# A minibinder against the helical face of a SirA-like protein

An isoleucine on a helix, flanked by lysines and an asparagine, marked the centre of the site on the target, a SirA-like protein from Euryarchaeota. An 88-residue minibinder faced it with four strands and their loops.

Target sequence: MNDFTELTCTNLMIKLKILLKKLAPGETLSFFATREQVDNTCAPFSSNGYQVVWDQEAENRYLVRIGK

Starting binder: MELDELIEILVDEDMRLVALEISSREFAVRLVRRFRRRFGPLVLEEESDGYFYVYMYYGNDLARGLEFAREVEAFARKEVRRLNPLNQ

Structure prediction before any mutation:
């Protein structure tokens, strides 16, 4: 399980674009993120045809799942 | 070692940059030194995920960004050949 909570939002955006480009249809990318990362970086991918969901696991810690 | 294990190259038209995700610090440093004069400034960052990120901002000059990406790929393919003696 990847933990991206320490990445800057810019580096996270680039990392996600790289990982999601490699993601096969039906596969899911899972990782931990902060609330700021979810709001500013992860959630916006739903506007680009990805399925994005997240569940709060702890304070400022979200399990994010992104699928094609 | 395969090319995609050494480097991933992303040309991002939204952010108007070329981003490189590199698994080798040594290669990342040599890459920046090789291309800084032609395509600089190049921003090099070590990230907590163990990868090294290089950014080349191309703004409105997409052709320059594409040239950089092409040059970087060629440079990286040479590095992969150097690291894989079984391909000699």
């Amino acid at each position: 399980m990847n933990d991206f909570t320490e990445l800057t939002c810019t580096n996270l955006m680039i990392k996600l674009k790289i990982l999601l480009k490699k993601l096969a249809p039906g596969e899911t990318l899972s990782f931990f993120a902060t609330r700021e990362q979810v709001d500013n970086t992860c959630a916006p991918f739903s506007s680009n045809g990805y399925q994005v969901v997240w569940d709060q696991e702890a304070e400022n810690r979200y399990l994010v799942r992104i699928g094609k | 070692m395969e090319l995609d294990e050494l480097i991933e190259i992303l040309v991002d038209e939204d952010m108007r940059l070329v981003a490189l995700e590199i698994s080798s610090r040594e290669f990342a440093v040599r890459l920046v030194r090789r291309f800084r004069r032609r395509f600089g400034p190049l921003v090099l960052e070590e990230e907590s995920d163990g990868y090294f990120y290089v950014y080349m901002y191309y703004g409105n000059d997409l052709a320059r960004g594409l040239e950089f990406a092409r040059e970087v790929e060629a440079f990286a393919r040479k590095e992969v050949r150097r690291l894989n003696p079984l391909n000699q």

All structures and changes in binding described here came from computation, and none was checked by measurement.

In the starting model, binder residues Leu10, Met15, Ala19, Tyr53 and Tyr55 surrounded that isoleucine, target Ile14. Acidic binder side chains paired with target Lys15, Lys17 and Lys22, while binder Glu45, Glu47 and Tyr55 hydrogen-bonded to target Asn11. Each trial made one replacement in the parent, meaning the best binder up to that point.

## Strand 1 and the target's lysines

Trial 1 changed binder Glu8, which lay against target Ile18 and formed a salt bridge with Lys22, to Phe. The variant was predicted to bind about as well as the parent and was not kept. The ring touched both target residues, and binder Leu10 and Met15 gained contacts, so added packing may have offset the lost charge pair.

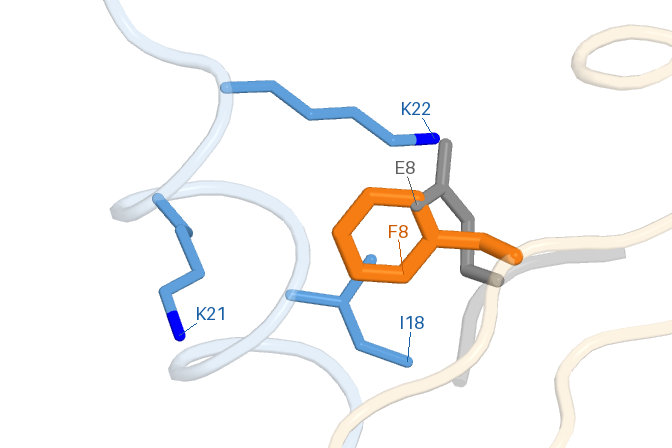
Binder Glu8 to Phe, with the old side chain in gray, the new one in orange, and target Ile18, Lys21 and Lys22 in blue. Only one of the repeated predictions is pictured each time, with dashes for its possible hydrogen bonds; the discussion ignores those that don't recur across predictions.

Binder Asp12, packed against and salt-bridged to target Lys17, became Tyr in trial 2. Predicted affinity fell sharply. The variant could not be placed reliably, but a small acid probably suited this lysine better than a bulky neutral ring.

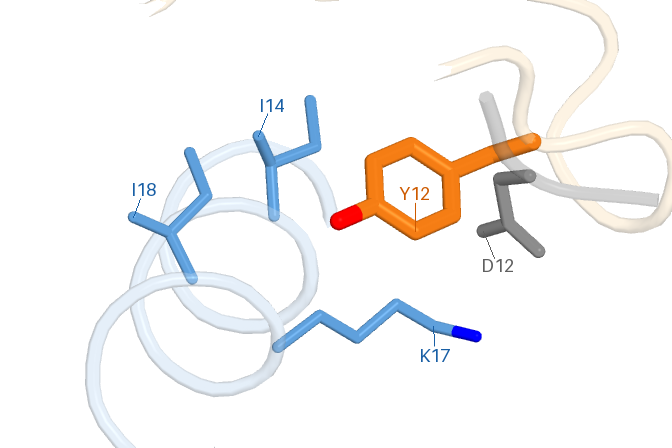
Binder Asp12 to Tyr, beside target Ile14, Lys17 and Ile18.

## Strands 2 to 4 across the helix

Trial 3 changed binder Glu47, which touched target Leu7 and hydrogen-bonded to Asn11, to Arg. The replacement seemed to leave computed affinity lower. No dependable pose emerged; Arg may have been unable to take over the carboxylate's role as a hydrogen-bond acceptor.

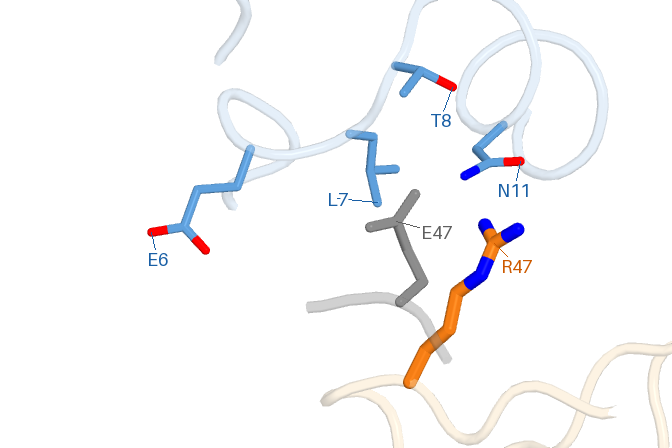
Binder Glu47 to Arg, with target Glu6, Leu7, Thr8 and Asn11.

Trial 4 took binder Tyr53, which rested on target Ile14, to Glu. The prediction was a probable impairment. The binding geometry was uncertain, though a charged group would be a poor substitute for a ring against isoleucine.

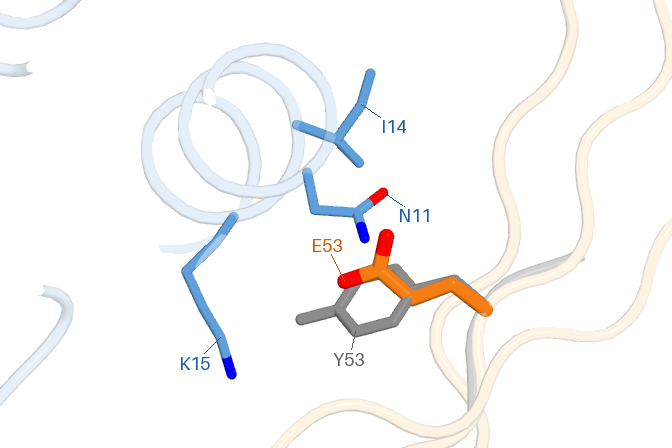
Binder Tyr53 to Glu, laid onto the parent's pose near target Asn11, Ile14 and Lys15.

Trial 5 changed the same Tyr53 to Trp, keeping an aromatic side chain at the contact with target Ile14. Compared with the parent, this binder showed a loss of predicted affinity. It too lacked a trustworthy pose, and the result suggested that ring size and shape mattered as well as hydrophobicity.

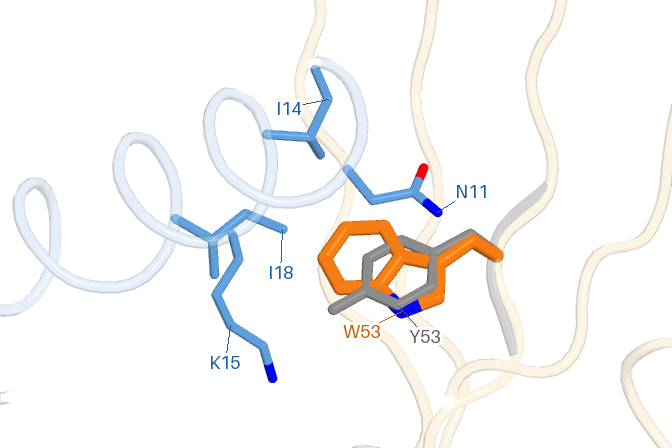
Binder Tyr53 to Trp, laid onto the parent's pose with target Asn11, Ile14, Lys15 and Ile18.

In trial 6, binder Glu21, which paired with target Lys15 and touched Ile18, became Met. Modelled binding improved, and the variant became the parent. Met21 lay against both target residues, and binder Tyr53 gained contact with target Asn11. A flexible nonpolar chain apparently suited Ile18 and the hydrocarbon stem of Lys15 better than a charge did.

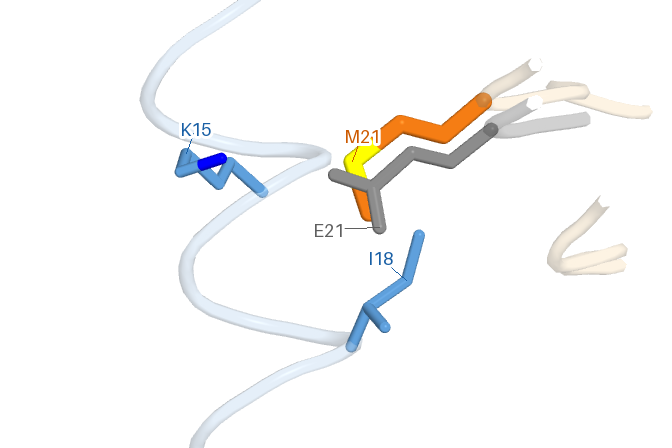
Binder Glu21 to Met, beside target Lys15 and Ile18.

Trial 7 shortened that Met21 to Ala, removing most of the side chain spanning target Lys15 and Ile18. The variant was expected to bind far less avidly than the parent. Ala only grazed Ile18, the pose shifted, and binder Leu10 and Ala19 lost target Ile14, although binder Leu17 reached it. A long side chain here probably helped seat the whole sheet.

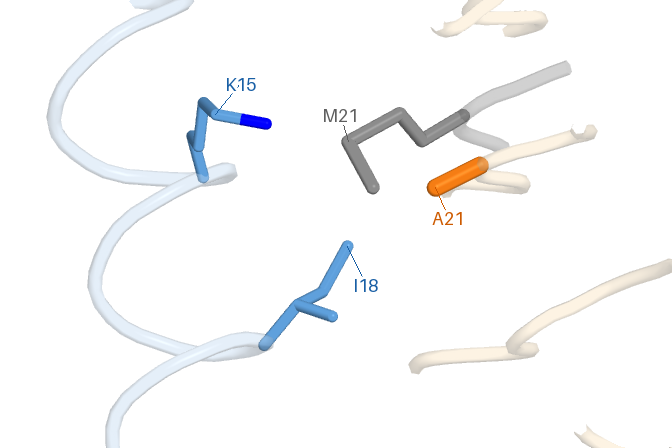
Binder Met21 to Ala, beside target Lys15 and Ile18.

## Strand 3 and the following loop

Trial 8 changed binder Glu47 to Tyr. In this parent, the glutamate touched target Leu7 and Asn11 and hydrogen-bonded to both Asn11 and the Thr8 backbone. Computed affinity went down. Tyr kept the Asn11 bond but not the backbone bond, while binder Glu45 lost its bond to target Asn11 and binder Tyr53 left target Ile14. These losses presumably outweighed a new hydrogen bond from binder Ser48 to target Glu6.

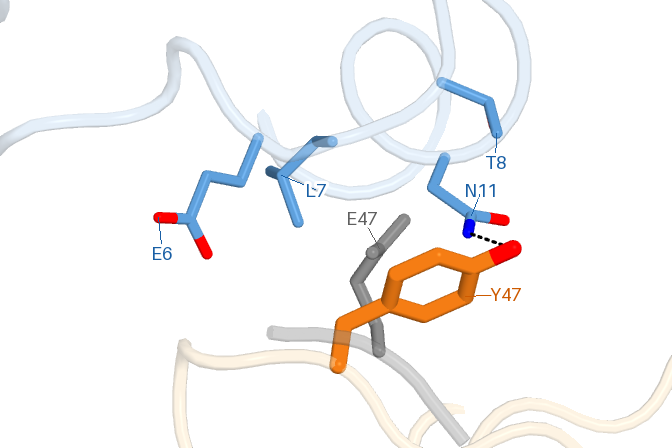
Binder Glu47 to Tyr, with target Glu6, Leu7, Thr8 and Asn11.

Binder Asp49, a loop residue touching target Leu7 and salt-bridged to Lys15, became Leu in trial 9. This appeared to leave predicted affinity much lower. Leu merely brushed target Asn2, and binder Glu47 lost its bonds to target Thr8 and Asn11. The salt bridge may have held this stretch of the binder in place.

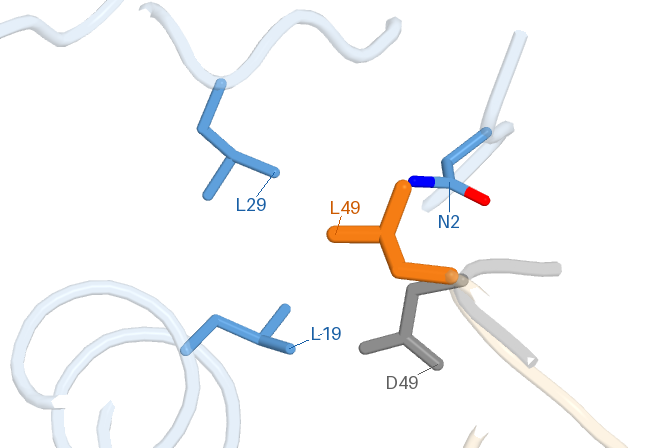
Binder Asp49 to Leu, with the parent laid onto the new pose near target Asn2, Leu19 and Leu29.

Trial 10 took binder Glu47, the hydrogen-bond partner of target Thr8 and Asn11, to Val. The model pointed to a probable impairment. Val scarcely reached target Leu7 and Asn11, and binder Tyr53 also lost Asn11. Taken with Arg and Tyr, this suggested that the position needed both the reach and the acceptor oxygens of glutamate.

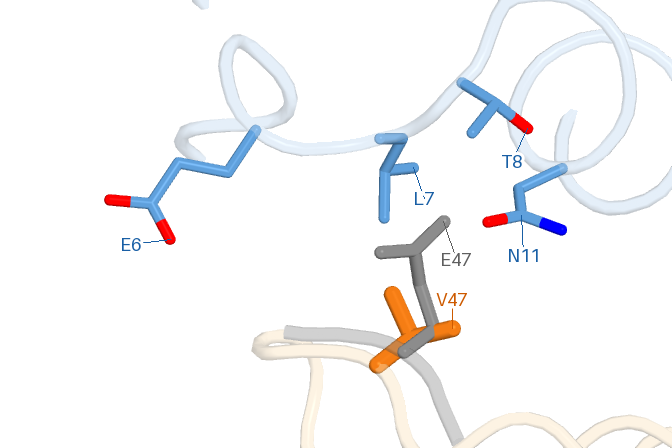
Binder Glu47 to Val, with target Glu6, Leu7, Thr8 and Asn11.

Trial 11 changed binder Asp49 to Arg, reversing the charge that faced target Lys15. Relative to the parent, the binder showed a large loss of computed affinity. Arg settled against target Asn2, and binder Glu47 again lost its hydrogen bonds. Repulsion from Lys15 may have added to the cost of removing the salt bridge.

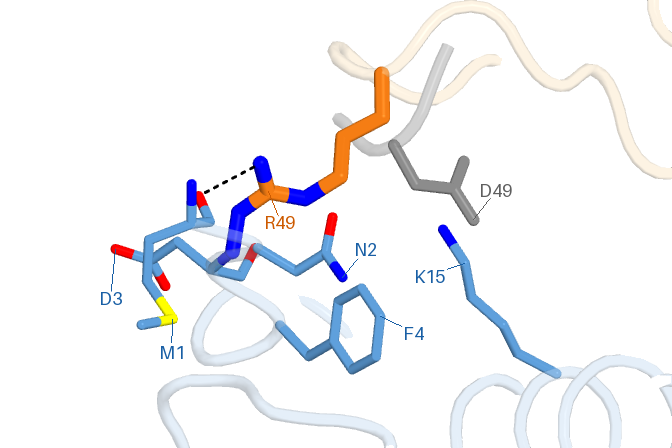
Binder Asp49 to Arg, with the parent laid onto the new pose near target Met1, Asn2, Asp3, Phe4 and Lys15.

Trial 12 changed the same Asp49, beside target Leu7 and Lys15, to Trp. Predicted binding worsened greatly. No reliable arrangement was found, but similar results for aliphatic, basic and aromatic replacements implicated the loss of the small acid.

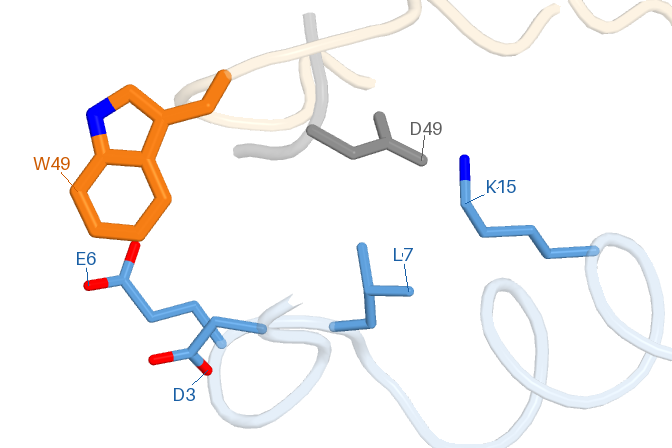
Binder Asp49 to Trp, with target Asp3, Glu6, Leu7 and Lys15.

## The rim of the site and the strand 4 contacts

Trial 13 changed binder Glu8, still against target Ile18 and paired with Lys22, to Ser. The variant was predicted to bind more avidly than the parent and was carried forward, with Met21 retained. Ser kept the Ile18 contact and hydrogen-bonded to Lys22. A short side chain may have been less costly to immobilize, though the contacts alone did not explain the gain.

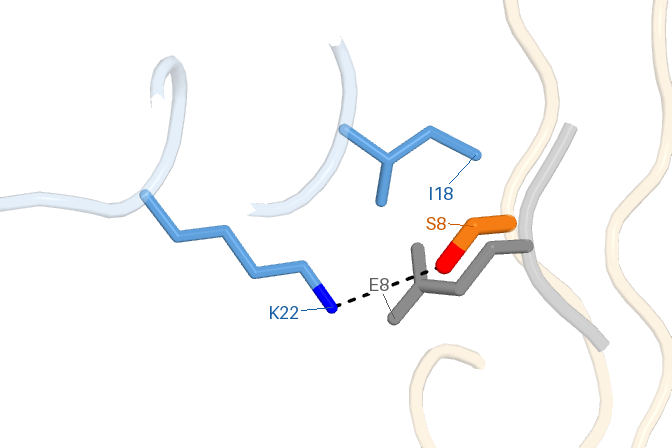
Binder Glu8 to Ser, beside target Ile18 and Lys22.

In trial 14, binder Tyr53, now resting on target Asn11 and Ile14, became Thr. Modelled affinity dropped steeply. The pose was unresolved; Thr was probably too short to cover the surface that the ring had occupied.

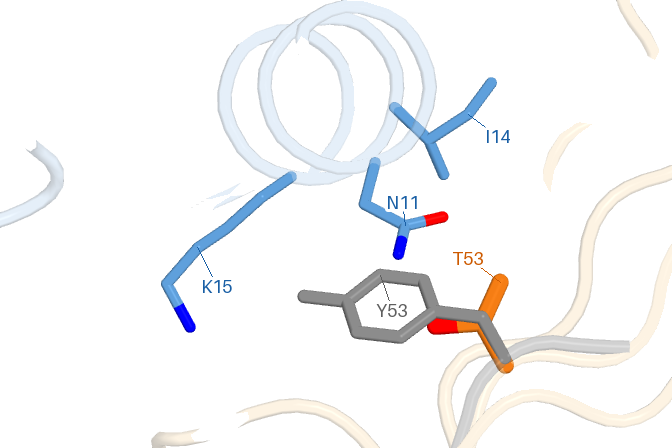
Binder Tyr53 to Thr, laid onto the parent's pose near target Asn11, Ile14 and Lys15.

Trial 15 changed binder Ser48, a loop residue only lightly touching target Glu6 and Leu7, to Thr. The replacement seemed to leave predicted affinity lower. Thr pressed against Glu6, while binder Met21 lost target Lys15. The branched side chain may have nudged the binder away from a more useful contact.

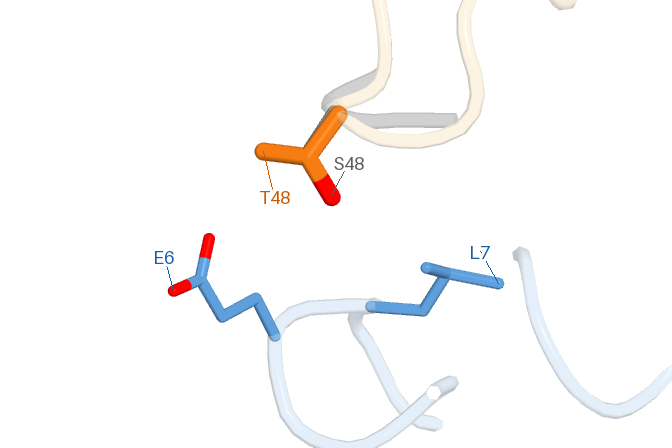
Binder Ser48 to Thr, beside target Glu6 and Leu7.

Trial 16 repeated binder Tyr53 to Glu in the current parent, where the ring covered target Asn11 and Ile14. The computed result was a probable impairment, this time a large one. Again there was no dependable pose. With Trp and Thr also disfavored, tyrosine's particular fit seemed important.

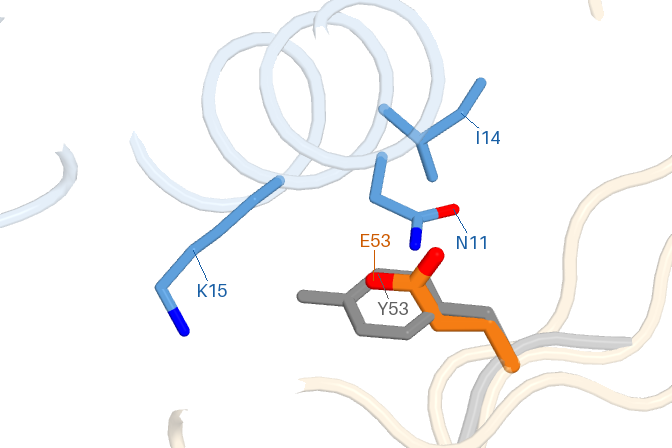
Binder Tyr53 to Glu, laid onto the pose of the Ser8 and Met21 parent near target Asn11, Ile14 and Lys15.

Trial 17 changed binder Tyr55, which lay against target Thr10 and Ile14 and hydrogen-bonded to Asn11, to Lys. The variant showed a large gain in predicted affinity over the parent and took its place. Lys kept the same contacts, as its hydrocarbon stem and terminal amine would allow. Binder Leu10 reached target Ile18, and binder Asp14 regained the salt bridge to target Lys17 seen in the starting model. A slimmer side chain may have let the sheet settle better, but the size of the gain was not obvious from the contacts.

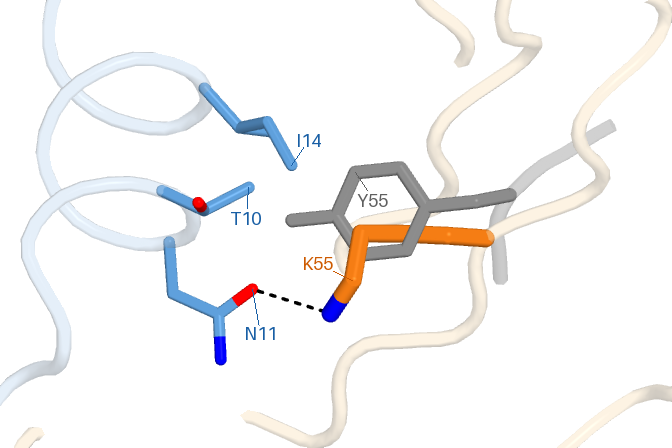
Binder Tyr55 to Lys, with target Thr10, Asn11 and Ile14.

Trial 18 took binder Ser48, at the fringe of target Glu6 and Leu7, to Asn. Predicted binding held about steady, and the parent was retained. Asn contacted Glu6, perhaps compensating for the hydrogen bonds lost from binder Ser8 to target Lys22 and from binder Glu47 to target Thr8.

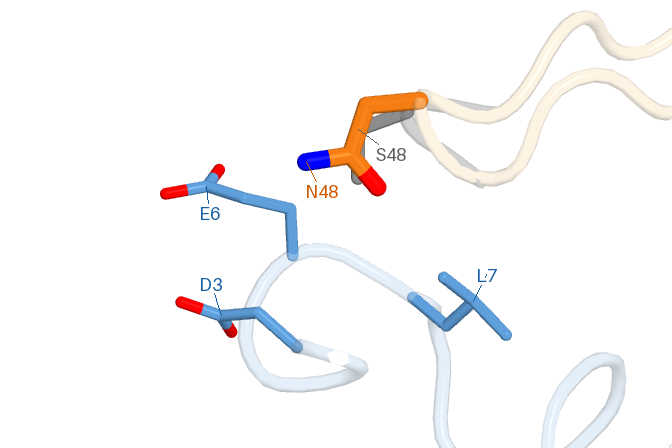
Binder Ser48 to Asn, with target Asp3, Glu6 and Leu7.

## The whole interface

The best design combined Glu21 to Met, Glu8 to Ser and Tyr55 to Lys. It was predicted to bind far better than the starting binder, and its interface was modelled with confidence.

Final binder: MELDELISILVDEDMRLVALMISSREFAVRLVRRFRRRFGPLVLEEESDGYFYVKMYYGNDLARGLEFAREVEAFARKEVRRLNPLNQ

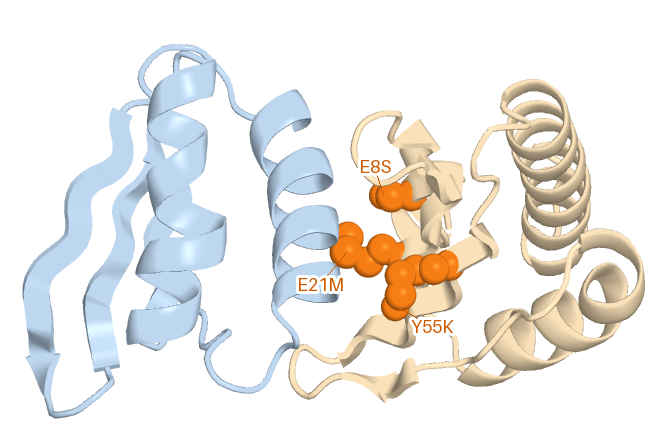
The final complex, with the target in pale blue, the binder in pale orange, and binder Ser8, Met21 and Lys55 as orange spheres.

The predictions favored nonpolar cover over target Ile14 and Ile18, supplied by binder Leu10, Ala19, Tyr53 and a long, uncharged Met21. They preferred Lys to Tyr at binder position 55, where the side chain both packed and hydrogen-bonded, and a small polar Ser at position 8.

Around that centre, they favored keeping three binder acids: Asp12 for target Lys17, Asp49 for target Lys15, and Glu47 for target Asn11 and the Thr8 backbone. Binder Leu10, Asp14, Ala19 and Glu45 were never replaced, so their roles rested on modelled contacts alone.

The predictions disfavored trading those three acids for hydrophobic, aromatic or basic residues, replacing Tyr53 even with Trp, trimming position 21 to Ala, and placing Thr at position 48. A nearby target lysine did not always call for an acid: at binder positions 8 and 21, which also touched target Ile18, the best-ranked side chains were neutral.